The target was the tail fiber protein of Thetidibacter halocola.

Target sequence: MESYTGTIWLFGGNFCPVGTLPADGRTIAIQEYTALFSLFGTVYGGDGRTNFNLPNIPGPVDGTRYCVNFLGQYPSRS

Starting nanobody binder, numbered sequentially rather than by an antibody scheme: DVQLVESGGGLVQPGGSLRLSCAASESDFSKYLRAWYRQGPGEQRELVAVILTSGRTMYADSVKGRFTISRDNAKNMVYLLMSNLRPEDTAVYYCNRGRGEPWGQGTQVTVSS

Predicted complex (target, then binder):
């Protein structure tokens, strides 16, 4: 079973696995990550026209990092 | 009514090659990233490859260097070129825009000596 698009999770490696991006506050293009934009909007920044930001969540231990799923089951809102 | 039709699967020997195709019948094909997933017997579906709208690609470590994802936005097609196939690549392969449901029927790839 695939996890949800938009899930933020702690990974014990020095990279984020395929299908995810580091939660390091980076600015990414809306046209590349449309599903993620529909969930986050500009809550973490960005212009909302061409780009938006990921959250910036430093890992709690050296060598770990938070990763954001940009692929996955699209969540239903209640 | 948008349908995803995977094709090009078959039986191949280890070390062989196949090219999978995915036809999508949606008018906004070029606006979405595309991905290939696979599901082996008794296993969960796993991500294999992604191609972004820019053409940038990403791969699972298990297939890196052997598989190539590509897209043709003019024809609404996604491709997966598989080389140096191994028995563990045996699976039903699915294309998807990375949002889960709906899934197509998939195309079976069997790698057996």

All structures and binding outcomes described here were computed, not measured.

## Mutant 1: G100H

G100, in the binder's CDR3 loop, only grazed target G72 and Q73. Histidine here left computed binding about level, so the starting design remained the incumbent, the best so far. H100 rested against both residues and hydrogen-bonded to the Q73 backbone, but binder R99 lost its bonds to target T34 and Y74, perhaps cancelling the gain.

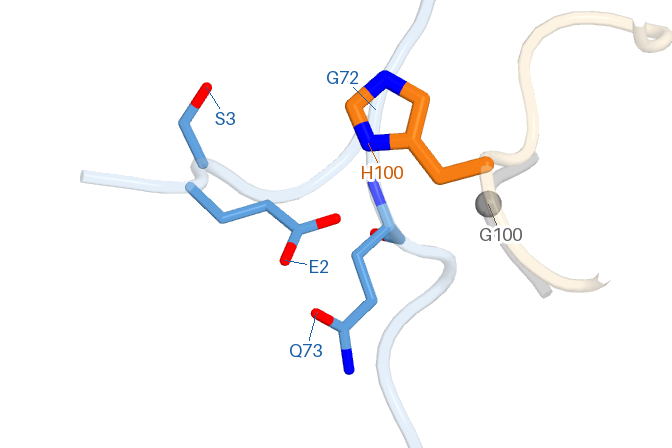
G100H near target E2, S3, G72 and Q73, with the old residue gray, the new one orange and the target blue. In every panel, a dashed line is a polar contact in that particular model; a bond that most other predictions lack is treated as absent in the text.

## Mutant 2: Y59V/G100Q

Y59 in CDR2 lightly brushed target V18, as G100 did target G72 and Q73. Predicted affinity fell sharply. The mutant could not be placed reliably on the target, so no contacts explained the loss or showed which change caused it.

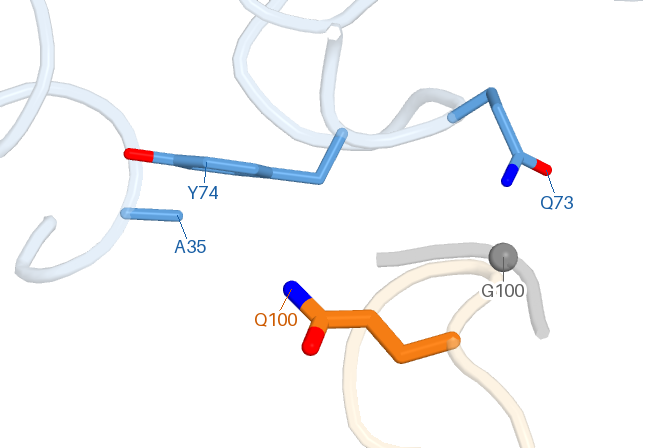
G100Q with target A35, Q73 and Y74.

## Mutant 3: R34M/T53R

R34 in CDR1 had no lasting target contact, while T53 in CDR2 hydrogen-bonded to target Q31 and E32. Computed binding went up, and this mutant became the incumbent. R53 kept the backbone bond to E32 and now lay against Q31, while M34 stayed out of contact. Binder E101 settled against target Q73, and binder R99 lost its bond to target T34. The added packing may have helped, although an indirect effect of M34 was also possible.

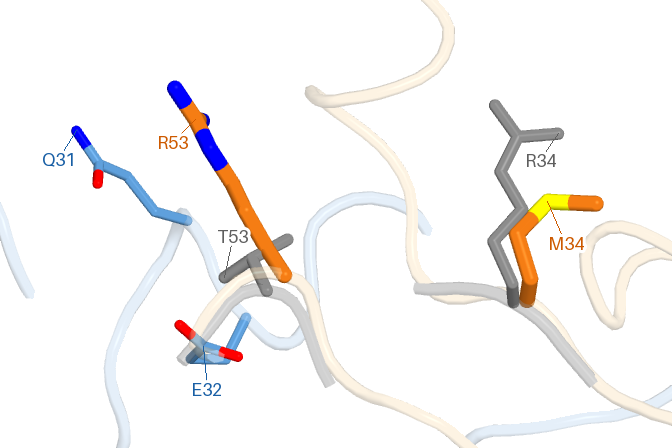
T53R and R34M with target Q31 and E32.

## Mutant 4: M58Q/G98E

M58 in CDR2 lay against target F70, and G98 in CDR3 shared a backbone hydrogen bond with target G72. Predicted affinity hardly moved, and neither change was kept. Q58 touched target V18 and F70 and bonded to the backbone of G19 and T20, while E98 bonded to target T34 and A35. Binder V50 and L52 gained packing too, but R99 lost its backbone bond to target Y74 and E101 let go of target Q73, suggesting an even trade.

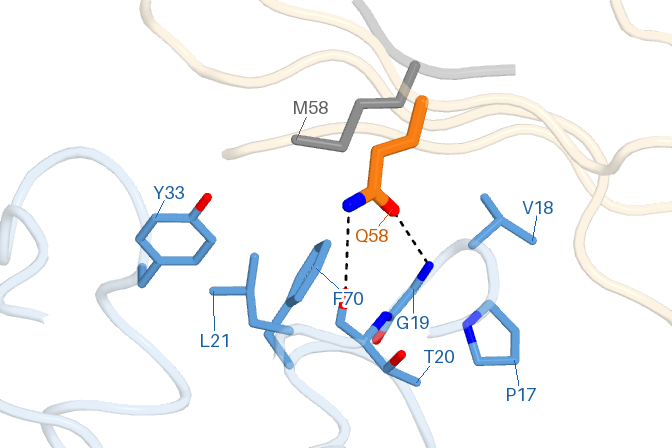
M58Q among target P17, V18, G19, T20, L21, Y33 and F70.

## Mutant 5: G98A

This change added a methyl group to G98, the backbone partner of target G72. It was predicted to weaken binding greatly and was dropped. A98 touched target L71 but lost the G72 bond, and binder R99 and E101 lost packing against target A35 and Q73, respectively. Since glutamate had been tolerated in mutant 4, size alone was an unlikely cause. Alanine may have disturbed the loop without offering hydrogen bonds in return.

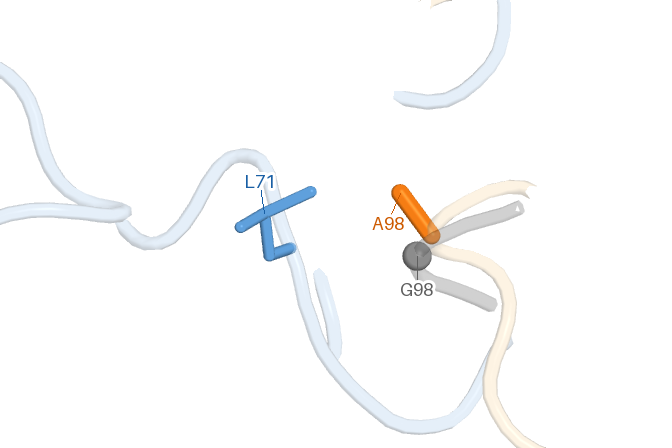
G98A beside target L71.

## Mutant 6: G98E/G100L

Two CDR3 glycines were replaced: G98, bonded to target G72, and G100, just touching target G72 and Q73. Computed binding held steady, and the incumbent stayed. E98 bonded to the side chain of target T34 and the backbone of T34 and A35, while L100 covered target E2, G72 and Q73. As in mutant 4, the binder gave up the R99 backbone bond to target Y74 and the E101 contacts with target Q73, which probably offset the gains.

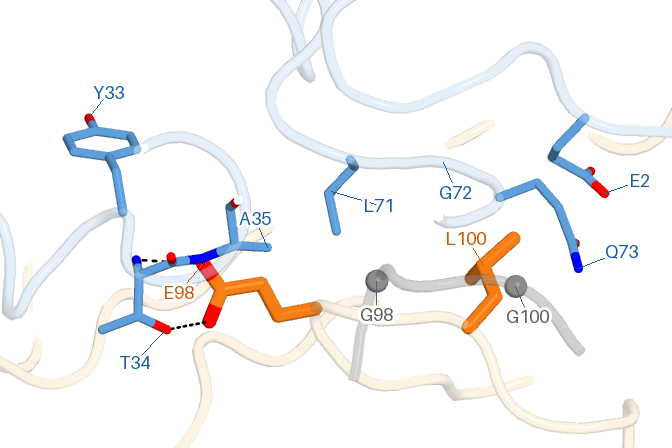
G98E and G100L with target E2, Y33, T34, A35, L71, G72 and Q73.

## Mutant 7: Y32H

Y32 in CDR1 made no consistent contact with the target. With histidine there, predicted affinity was essentially unchanged, and the change was set aside. H32 only skimmed target T34, apparently too lightly to matter, and binder E101 lost its packing against target Q73.

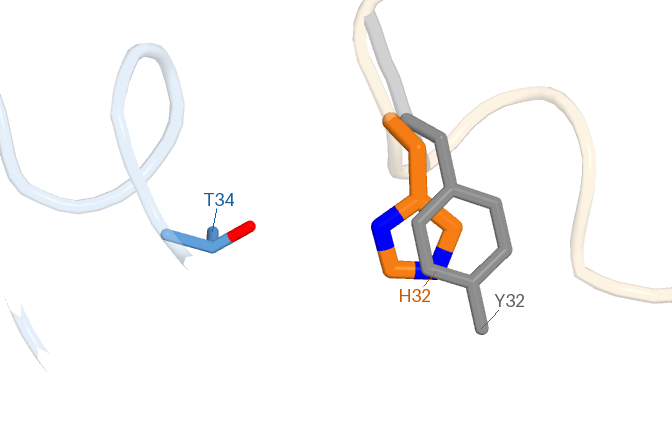
Y32H beside target T34.

## Mutant 8: E101G

E101 in CDR3 leaned on target Q73 and bonded to it through its own backbone. Removing the side chain made little difference to computed binding, so the incumbent stood. G101 kept neither contact, suggesting that they had been worth little overall.

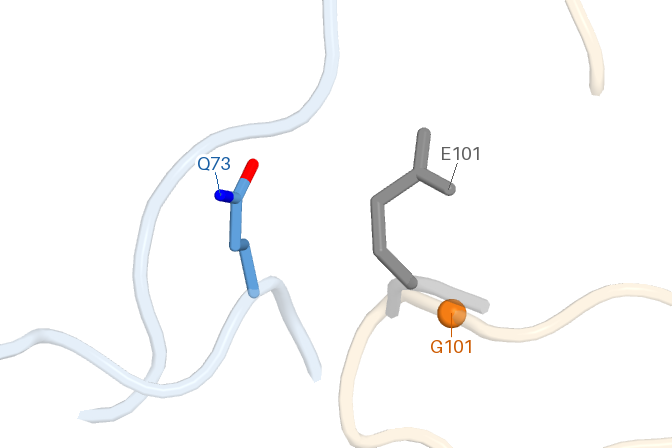
E101G beside target Q73.

## Mutant 9: L33F

L33 in CDR1 sat against the hydrophobic target pair F70 and L71. Computed binding went down steeply with phenylalanine, and leucine was retained. F33 touched the same pair, but binder R99 lost its backbone bond to target Y74, and E101 parted from target Q73. The larger, rigid ring may have displaced CDR3.

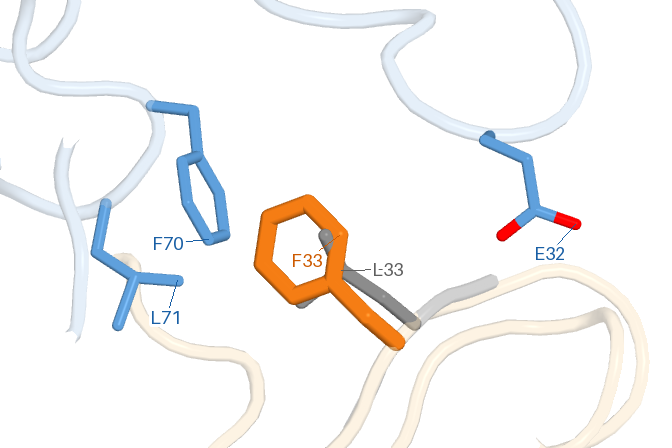
L33F with target E32, F70 and L71.

## Mutant 10: Y32H/G98E/G100L

This mutant combined mutants 6 and 7, replacing the unengaged Y32 and the glycines beside target G72 and Q73. Predicted affinity rose, and all three changes joined the incumbent. E98 and L100 made the same contacts as in mutant 6, at the same cost to binder R99 and E101, but H32 now hydrogen-bonded to target T34. A threonine hydroxyl can both donate and accept hydrogen bonds, so H32 and E98 may have cooperated around it. Changes that were neutral apart had become favorable together.

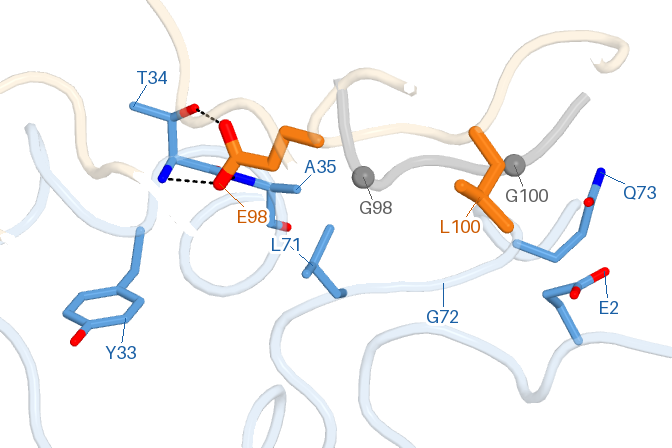
G98E and G100L in the triple mutant, with target E2, Y33, T34, A35, L71, G72 and Q73.

## Mutant 11: E98G

E98, which held target T34 and A35, was returned to glycine. The reversal was predicted to weaken binding and was not kept. G98 recovered the backbone bond to target G72, but the glutamate's contacts vanished, binder H32 lost its bond to target T34, and framework W103 left target E2. This single change isolated the value of E98 here and supported its proposed partnership with H32.

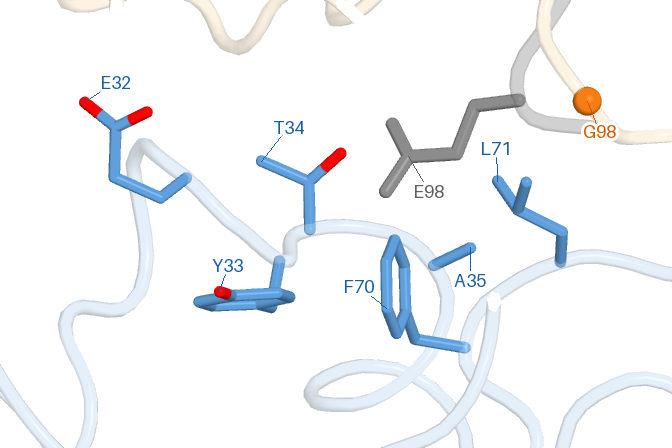
E98G with target E32, Y33, T34, A35, F70 and L71.

## Mutant 12: L33I/M58Y/R99Y

L33 lay against target F70 and L71, M58 against F70, and R99 in CDR3 bonded to target S38 and Y74 while resting on the latter. A large fall in predicted affinity left the incumbent in place. I33 kept the leucine's partners, but Y58 lost F70, and Y99 touched target A35 and Y74 without hydrogen bonds. Binder H32, L52 and R53 also lost contacts. Aromatic rings may have fitted poorly at 58 or 99, but no single change could be blamed.

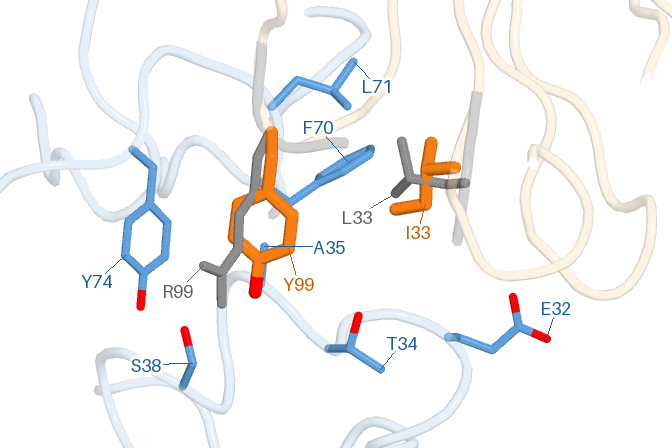
R99Y and L33I with target E32, T34, A35, S38, F70, L71 and Y74.

## Mutant 13: A35L

The binder's own A35, in CDR1, just reached target L71. Leucine sent computed binding far down and was discarded. L35 pressed against L71, but binder H32 lost its bond to target T34, and binder L52 and L100 came away from target E32 and E2, respectively. The extra bulk probably wedged the surfaces apart.

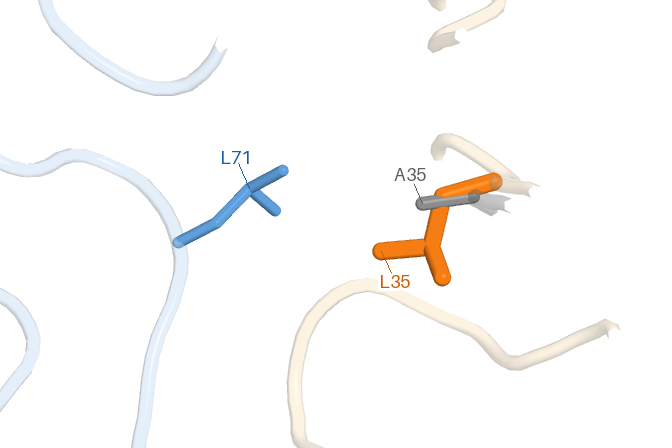
Binder A35L beside target L71.

## Mutant 14: E101G

The change from mutant 8 recurred in an incumbent where E101 no longer had a stable target contact. This time it was predicted to strengthen binding, and it was carried forward. G101 also stayed clear of the target, but binder E98 gained a backbone bond to target G72 while still holding target T34 and A35. Glycine's flexibility may have let CDR3 satisfy both sites at once.

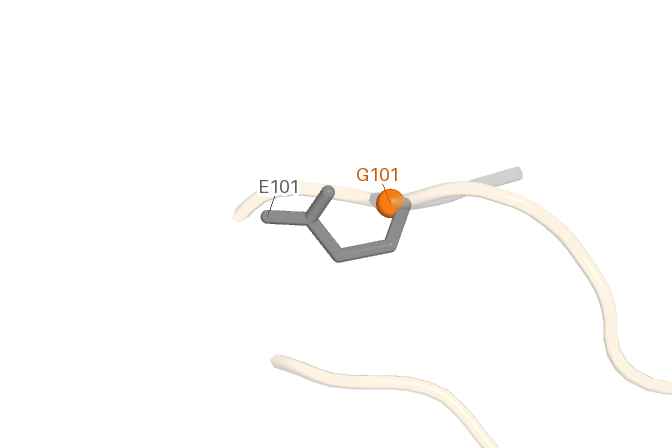
E101G, with no target residue near enough to be drawn.

## Mutant 15: Y59F/E98S/R99I

Y59 brushed target V18, E98 linked target T34, A35 and G72, and R99 bonded to target S38 and lay against Y74. Predicted affinity fell a long way, and the incumbent was kept. F59 still grazed V18, S98 retained only the G72 bond, and I99 touched target A35 and Y74 but lost S38. Binder V50 also left target F70. The missing polar contacts were a plausible cause, though the changes were not tested separately.

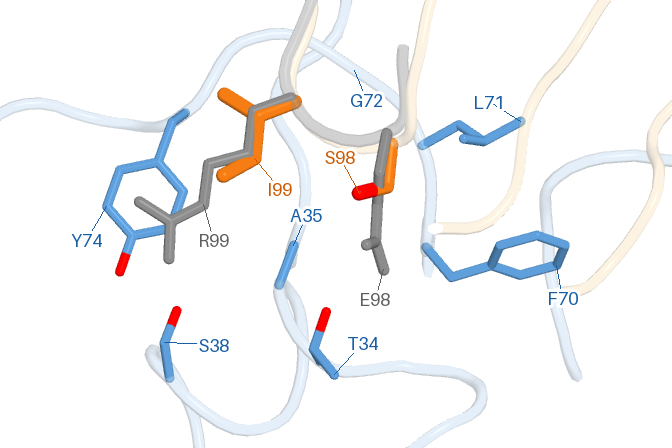
E98S and R99I with target T34, A35, S38, F70, L71, G72 and Y74.

## Mutant 16: R99E

This change reversed the charge of R99, the partner of target S38 and Y74. Computed binding went down, so arginine stayed. E99 still lay against Y74, but the S38 bond disappeared, as did the backbone bond between binder E98 and target G72. Every replacement at 99 had kept Y74 and lost S38, suggesting that arginine's long reach and hydrogen-bond donors mattered beyond packing.

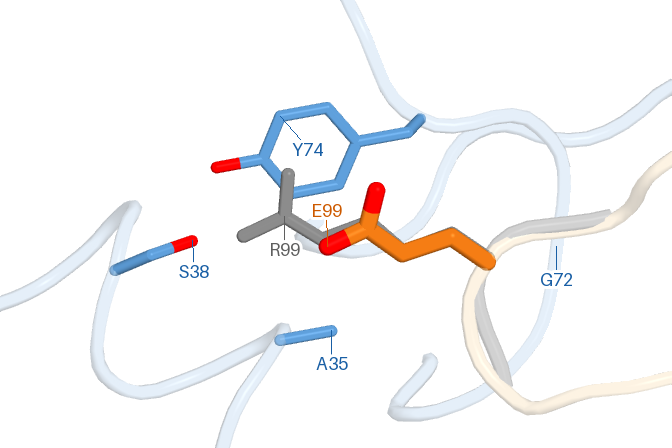
R99E with target A35, S38, G72 and Y74.

## The final design

The best design was mutant 14, which carried Y32H/R34M/T53R/G98E/G100L/E101G. Its interface was modelled with confidence, and its predicted affinity was far above that of the starting nanobody.

Final sequence: DVQLVESGGGLVQPGGSLRLSCAASESDFSKHLMAWYRQGPGEQRELVAVILRSGRTMYADSVKGRFTISRDNAKNMVYLLMSNLRPEDTAVYYCNRERLGPWGQGTQVTVSS

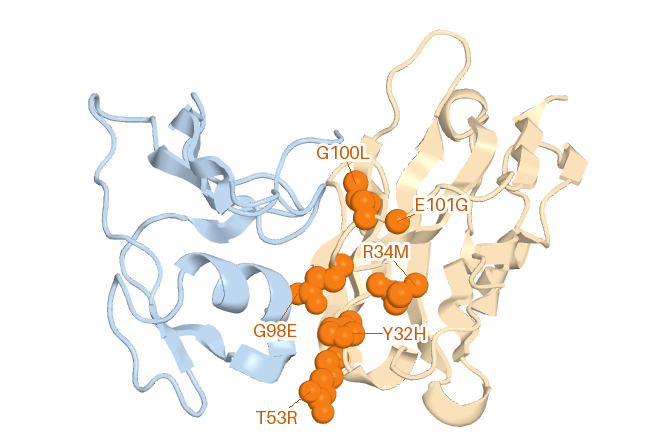
The final complex, with the target pale blue, the binder pale orange and the side chains that differ from the start as orange spheres.

## What this target wanted

The predictions favored moderately sized hydrophobic side chains over target V18, F70 and L71, supplied by binder L33, L47, V50 and M58. Nearby, binder L52, R53 and S54 held target Q31 to Y33 through packing and hydrogen bonds, although the benefit of T53R was never separated from R34M. Framework R45 formed a salt bridge with target E2, and W103 packed against that residue.

At target T34 and A35, the predictions favored hydrogen-bonding partners: histidine at binder position 32 together with glutamate at 98. They also preferred arginine at 99, reaching target S38 and Y74. Leucine at 100 added packing but was never tested alone, and glycine at 101 helped only after Y32H/G98E/G100L was in place.

The changes to avoid, by these predictions, were extra bulk near target L71 (phenylalanine at binder 33 or leucine at 35), alanine at 98 and charge reversal at 99. A new contact was not enough in itself, since several mutants gained one while losing others elsewhere on the interface.